# Side-chain replacements in a minibinder against a bacterial STAS domain-containing protein

Target, a bacterial STAS domain-containing protein or one domain of it: MNYSYEAAGGSLLFRISGDLTMFNVSRLVEGITRAWGENSARQVVLYGDDVSLIDSAAFGMLIKAHAGLLEDGGRICFIGLRPHILSALQQLHLDETLRVYDSLAEASEDSLPLRPLNGGRGQRAIEL

Starting minibinder, 91 residues: SRRVEGMTLEELREEAESYKEAEIEIEEDFDKSIEAFKEAVKEARERGVPEEDIERKEREFLESMEFMLRLFRRRRRRFLREVRRFLRRRR

Here is the predicted structure of the unmutated complex.
């Protein structure tokens, strides 16, 4: 599993390739946590087009990381997942927790609450 | 709250069955993950990975599985409460 990230437009954009498993996902989560602490951002966006597998422990770690970011007014979401991964997420009813978008524009629009984050965050499905 | 609004009784039954099916799949996937974890621990010990690192990974693995189950069960309970509230309003 390899990843890189960049900060752009209030988002931290992570590009991930390979498998996300119980043995490598903690390295990604540590990277996300570090990037979040070093930047001013509204969300973490994971580009999942090159991810071939996400096992249950990896989903659990990502959901736990997402819950941690919610406490700071942020979130984790995906742009693109391969069909079998997306289907698994939807069938498990986890797609309302880890949102999946077709584009950064869609993700960015959903990251804007009805009020500014400091005064009105969390009016939609940002919460667990 | 509005998740169940406008659903028919058949749609509510299908959604409830979907939650039941998802719980079974999560449990089966956890069983598979436990077996994969045991093999990885065996390999890590053969490579001489420090026991401290193995124990930390085991704790992380178990905590993530527990968290996912708790989240799923909370969402199922929330769905069932919304169904119950919705049906009471229709009486």
């Amino acid at each position: 599993m390899n990843y890189s990230y960049e900060a752009a437009g209030g988002s931290l954009l992570f590009r991930i390739s390979g498998d996300l498993t119980m043995f490598n996902v903690s390295r990604l989560v540590e990277g996300i946590t570090r990037a979040w602490g070093e930047n001013s951002a509204r969300q973490v966006v994971l580009y999942g087009d090159d991810v071939s597998l996400i096992d249950s422990a990896a989903f659990g770690m990502l959901i736990k990381a997402h819950a941690g970011l919610l406490e700071d007014g942020g979130r984790i979401c995906f742009i693109g997942l391969r069909p079998h991964i997306l289907s698994a997420l939807q069938q498990l009813h986890l797609d309302e927790t880890l949102r999946v978008y077709d584009s950064l524009a869609e993700a960015s629009e959903d990251s804007l609450p009805l009020r500014p984050l400091n005064g009105g965050r969390g009016q939609r499905a940002i919460e667990l | 709250s509005r998740r169940v609004e406008g659903m028919t009784l058949e749609e509510l039954r299908e959604e409830a069955e979907s939650y039941k099916e998802a719980e079974i799949e999560i449990e089966e996937d956890f069983d598979k993950s436990i077996e994969a974890f045991k093999e990885a621990v065996k390999e890590a010990r053969e490579r001489g990975v420090p026991e401290e690192d193995i124990e930390r990974k085991e704790r992380e693995f178990l905590e993530s599985m527990e968290f996912m189950l708790r989240l799923f069960r909370r969402r199922r309970r929330r769905f069932l409460r919304e169904v119950r509230r919705f049906l009471r309003r229709r009486r």

The target site combines helical surface with loops. Its helices contribute S26 and E30, a largely nonpolar stretch from S56 to A67 that also carries K64, and the group A88, Q91 and L92. Its loops supply M22 and F23, as well as H93, L94, E96 and T97. The binder has two main helices.

All structures and effects on binding described here come from computation, not experiment, and may be mistaken. Each mutant is made from the baseline, the best design at that point, and is compared with it.

## The two binder helices

The starting design has no reliable placement on the target, so none of its residues can be assigned a partner. The first mutant, R3P/S64G/R74A/F86K, alters a loop position and three positions in helix 2. It is predicted to leave binding about unchanged and is not kept. Its placement is just as uncertain, which leaves no contacts to interpret.

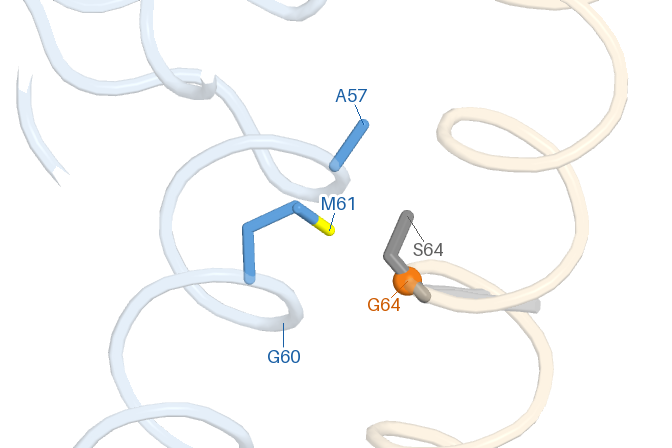
S64G is shown with target A57, G60 and M61, with the old side chain in gray, the new one in orange and target residues in blue. Each close-up shows one of several predicted models, with close polar atoms joined by dashes; the description keeps to bonds found in a majority of the models.

A22F/E63A puts an aromatic ring in place of a methyl group on helix 1 and removes an acid from helix 2. This mutant is expected to be a weaker binder than the baseline. No dependable complex emerges, so the loss cannot be traced to either the added bulk or the missing charge.

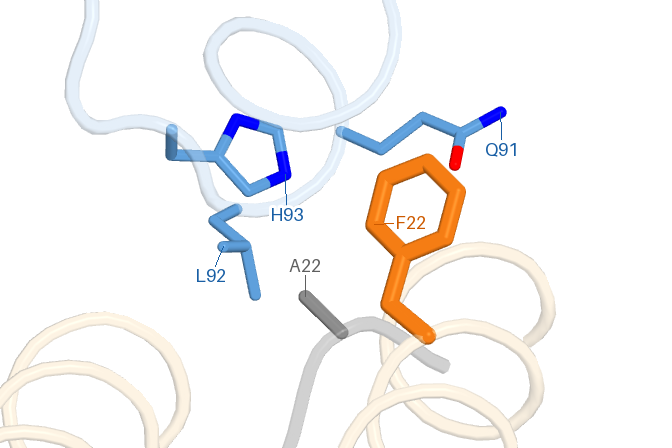
A22F is shown with target Q91, L92 and H93.

K57Q/F67E neutralizes a lysine and exchanges a phenylalanine for an acid, both in helix 2. The pair is predicted to diminish binding. Glutamate is much harder to bury than phenylalanine, but without a settled pose that explanation is conjecture.

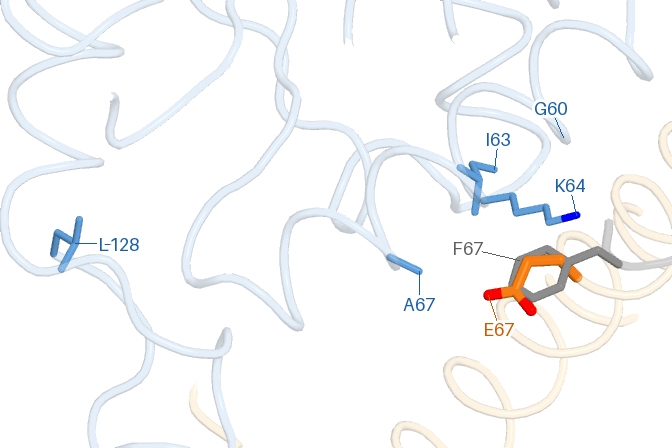
F67E is shown with target G60, I63, K64, A67 and L128.

A40E/E60R/F61Y adds an acid to helix 1, while reversing a charge and adding a ring hydroxyl in helix 2. By the model, it is about as likely to bind as the baseline, which stays in place. Its position on the target is unresolved.

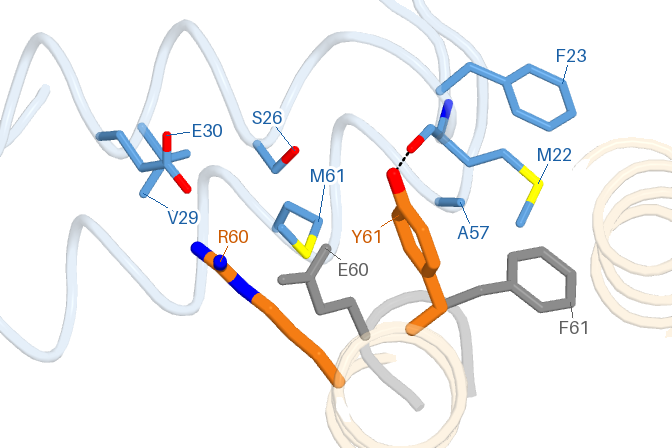
F61Y and E60R are shown with target residues including M22, F23, S26, E30 and A57.

E15Q/Y19S/K57L/E60I places neutral polar side chains on helix 1 and turns two charged residues of helix 2 aliphatic. The model makes it less likely to bind. The extra nonpolar surface on helix 2 does not yield a defined interface in this combination.

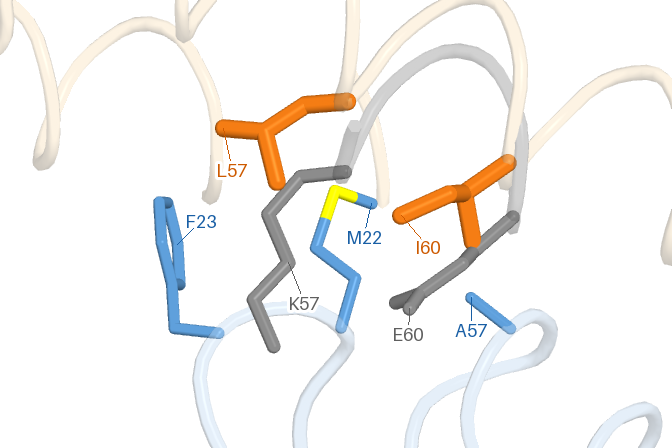
K57L and E60I are shown with target M22, F23 and A57, with the old binder superimposed on the new pose.

E25F/I26P/F72Y/R74Y introduces a phenylalanine and a proline into helix 1 and two tyrosines into helix 2. A weaker binder is expected. Proline lacks the amide hydrogen used in helical hydrogen bonding and may distort helix 1, though there is no trustworthy complex to support this.

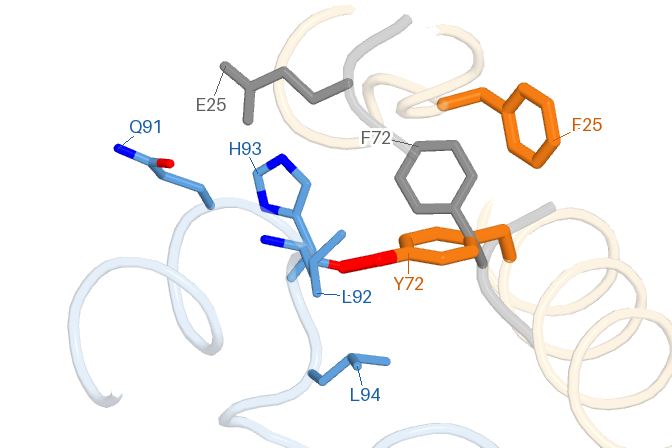
F72Y and E25F are shown with target Q91, L92, H93 and L94.

S18N/I26T/S64T enlarges two serines and makes an isoleucine smaller and more polar. These replacements are predicted to diminish binding, and the starting design remains the baseline. Asparagine and threonine are both poor helix formers, a possible cause, but the pose is again undetermined.

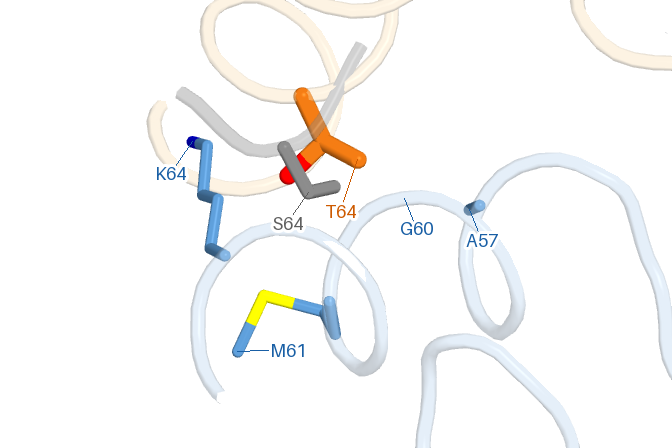
S64T is shown with target A57, G60, M61 and K64.

## Helix 2 and the target surface around I63 and L94

M68L/R75Q exchanges a flexible methionine for leucine and an arginine for neutral glutamine, at helix 2 positions with no assignable partners. The mutant is more likely to bind, by the model, and becomes the baseline. The complex is now defined: binder L68 rests against target S56 and L94, and binder Q75 hydrogen-bonds to target T97. Leucine has fewer conformations to lose on burial and may help seat the helix, although the two replacements are not tested apart.

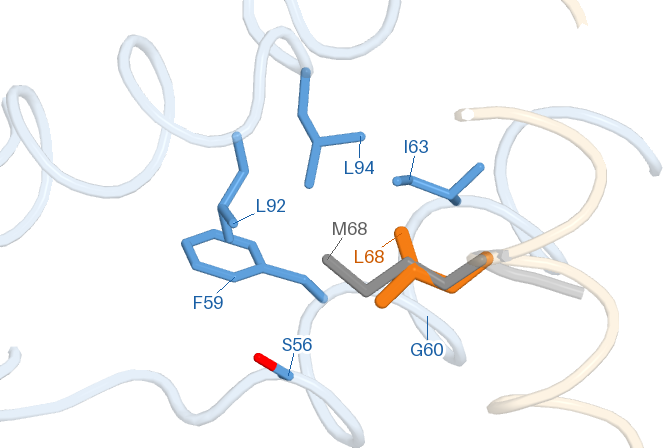
M68L is shown with target S56, F59, G60, I63, L92 and L94.

A40W/S64G/Q75R changes an alanine that meets target F23, a serine that lies against target M61, and the glutamine bonded to target T97. It is predicted to boost binding and is carried forward.

Binder W40 offers target F23 a much broader, aromatic surface, while binder G64 only grazes target A57, G60 and M61. The restored R75 keeps the hydrogen bond and adds a salt bridge to target E96. Elsewhere, binder F37 joins in against target F23, binder K57 hydrogen-bonds to that residue's backbone, and binder E60 bonds to target S26. Better enclosure of the target ring and the new charge pair may both contribute. The return of arginine also suggests, without proving, that L68 was the useful part of the previous mutant.

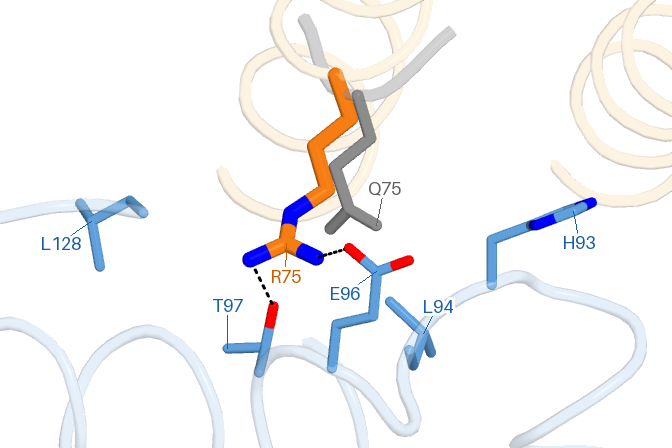
Q75R is shown with target H93, L94, E96, T97 and L128.

R56K/L71A replaces an arginine with no lasting target contact and a leucine that touches target I63, T97 and L128. The result is expected to be a far stronger binder and takes over as the baseline.

Binder K56 forms a salt bridge with target E30, and binder A71 retains only target I63. Binder F67 shifts from target I63 to G60, binder M65 leaves target A57, and binder R75 loses its hydrogen bond to target T97. A large predicted gain thus accompanies several lost contacts. The smaller alanine may let helix 2 settle more comfortably, but its effect cannot be separated from that of the lysine.

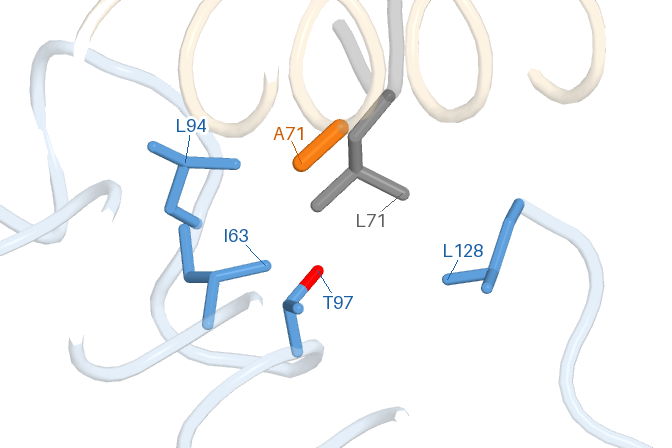
L71A is shown with target I63, L94, T97 and L128.

## Contacts around target S56, K64 and L92

Y19F/E25R/F67W/F72M involves both helices. In the baseline, binder Y19 lies against target H93 and binder F67 against target G60 and K64. Binder E25 only brushes target Q91 and L92, as binder F72 does target L92 and L94. Together the replacements are predicted to boost binding, and all four are kept.

Binder R25 now runs along target A88 and L92 and hydrogen-bonds to Q91, a role suited to its long aliphatic stem and polar tip. Binder W67 keeps the old partners and extends to target A67, while F19 and M72 make the same contacts as their predecessors. Binder D29 also settles against target S56, and binder E63 against target M61 and K64. The longer reach of R25 and W67 is a plausible reason for the gain, though neither is isolated.

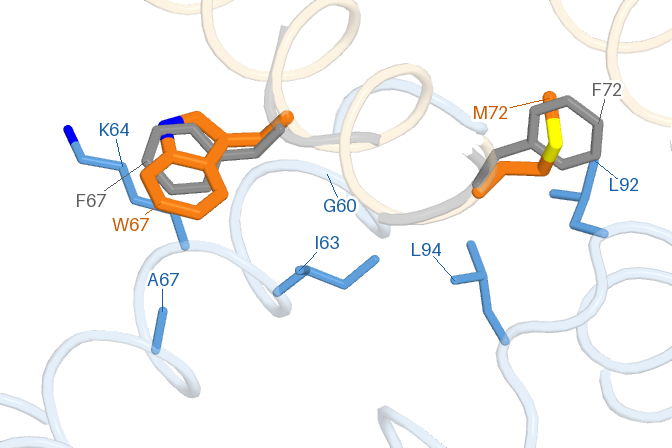
F67W and F72M are shown with target G60, I63, K64, A67, L92 and L94.

D29L/M72F removes an aspartate that touches and hydrogen-bonds to target S56, and reverts the methionine that skims target L92 and L94. By the model, this mutant is less likely to bind, and it is set aside. Binder L29 makes only glancing contact with target S56 and L92, and binder F72 stays marginal. Binder S33 loses target M22, binder F37 moves from target F23 to M22, and binder L68 trades target L92 for F59. Leucine cannot accept a hydrogen bond from serine, which may account for part of the decline.

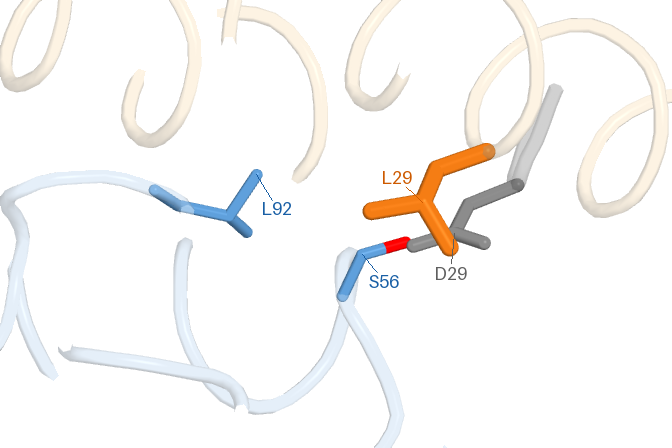
D29L is shown with target S56 and L92.

## The target loops at M22, F23 and H93

S33I/V41A/R73E changes a serine adjoining target M22, along with two residues that have no consistent target partner. It is expected to be a weaker binder, so the baseline stands. Binder I33 reaches target M22, D55, S56 and A57, binder M72 closes on target L92, and binder R78 pairs with target E96. However, binder A22 loses target L92, binder F61 loses target A57, and binder F37 again turns from target F23 to M22. The branched isoleucine may gain its contacts by displacing its neighbors, although the other replacements could also affect the binder's own fold.

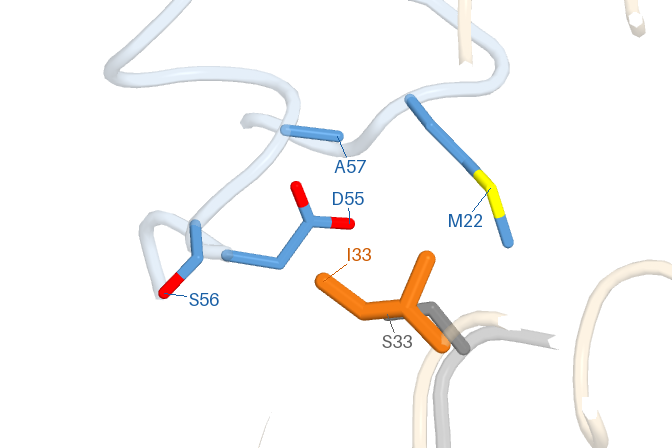
S33I is shown with target M22, D55, S56 and A57.

E15F/E46K replaces two helix 1 glutamates, the first in faint contact with target H93 and the second without a regular partner. Predicted binding is essentially unchanged, and neither replacement is retained. Binder F15 does lie against target H93, but more packing on a residue already engaged by the binder seems to add little.

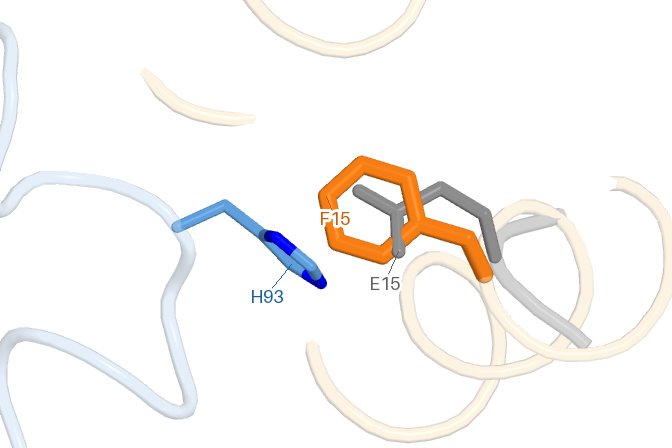
E15F is shown with target H93.

F61V/M72F shrinks a phenylalanine that contacts target M22 and A57, and enlarges the methionine lightly touching target L92 and L94. The mutant is about as likely to bind, by the model, and the baseline is unchanged. Binder V61 keeps only target M22, and binder F72 remains peripheral. Binder F37 loses target F23, and binder M65 loses target S56 and A57. The contacts do not explain why these losses cost so little. Unless the replacements offset each other, both positions appear tolerant, which points to D29L as the likelier liability in D29L/M72F.

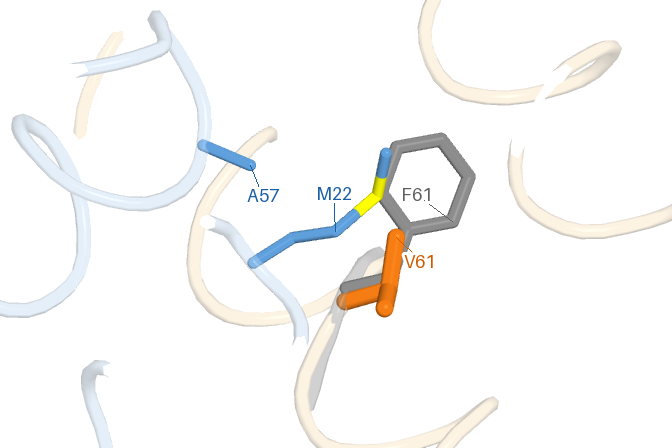
F61V is shown with target M22 and A57.

E15K/F19N/F37Y/E63V alters binder E15 and F19, which meet target H93 faintly and closely, respectively. It also changes binder F37, beside target F23, and binder E63, which lies along target M61 and K64 and forms a salt bridge with the latter. The combination is predicted to diminish binding greatly and is discarded.

Binder K15 has no stable partner, binder N19 scarcely reaches target H93, and binder Y37 only skims target M22 and F23. Binder V63 preserves the packing but cannot form the salt bridge. Binder A22 and L68 lose target L92, and binder A71 loses target I63. A new hydrogen bond from binder R75 to target H93 and a salt bridge from binder R78 to target E96 do not compensate. The likely cause is the loosening of several patches at once, with no single replacement identifiable as responsible.

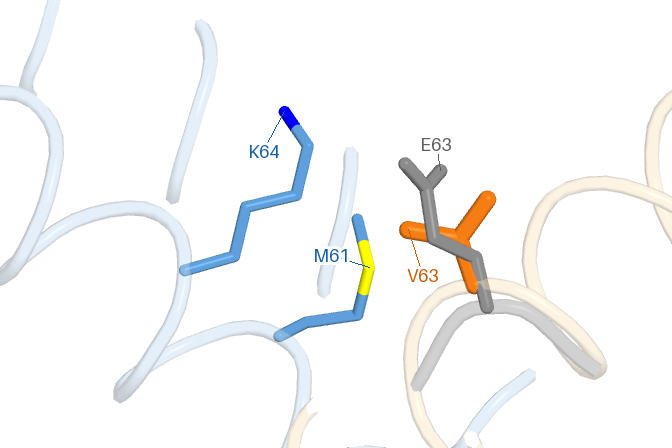
E63V is shown with target M61 and K64.

## The interface as a whole

The best design is the baseline established by Y19F/E25R/F67W/F72M, which also carries A40W/R56K/S64G/M68L/L71A and has the original arginine back at position 75. Its interface is modelled with confidence, and it is expected to be a far stronger binder than the starting design.

Final sequence: SRRVEGMTLEELREEAESFKEAEIRIEEDFDKSIEAFKEWVKEARERGVPEEDIEKKEREFLEGMEWLLRAMRRRRRRFLREVRRFLRRRR

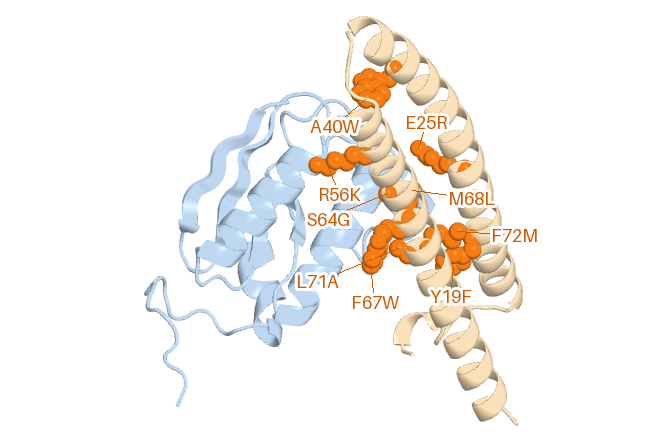
The whole final complex is shown with the target in pale blue, the binder in pale orange and the side chains that differ from the start as orange spheres.

The predictions favor a binder whose helix 2 mixes small and large side chains across the target's nonpolar surface. Binder G64 and A71 leave room, binder W67 spans target G60, K64 and A67, and binder L68 fits against target S56, L92 and L94. On helix 1, the favored design has aromatic F37 and W40 at target F23, F19 and the hydrogen-bonding S18 at target H93, and A22, I26 and the stem of R25 at target L92.

Polar side chains are favored where they have a matching partner. Binder R25, D29, K57 and E60 hydrogen-bond to target Q91, S56, the F23 backbone and S26, respectively, while binder E63 and R75 complement the charges of target K64 and E96. Binder K56 arrives with the largest predicted gain, but its salt bridge to target E30 is not among the final contacts.

Because every mutant combines replacements, these preferences remain inferences. The predictions argue against exchanging the acids at binder positions 29 and 63 for nonpolar residues, adding bulk at 33, or making 19 and 37 more polar, whereas positions 61 and 72 seem to allow some latitude. Overall, they favor side chains that fit together across the whole site over those that simply add contacts of their own.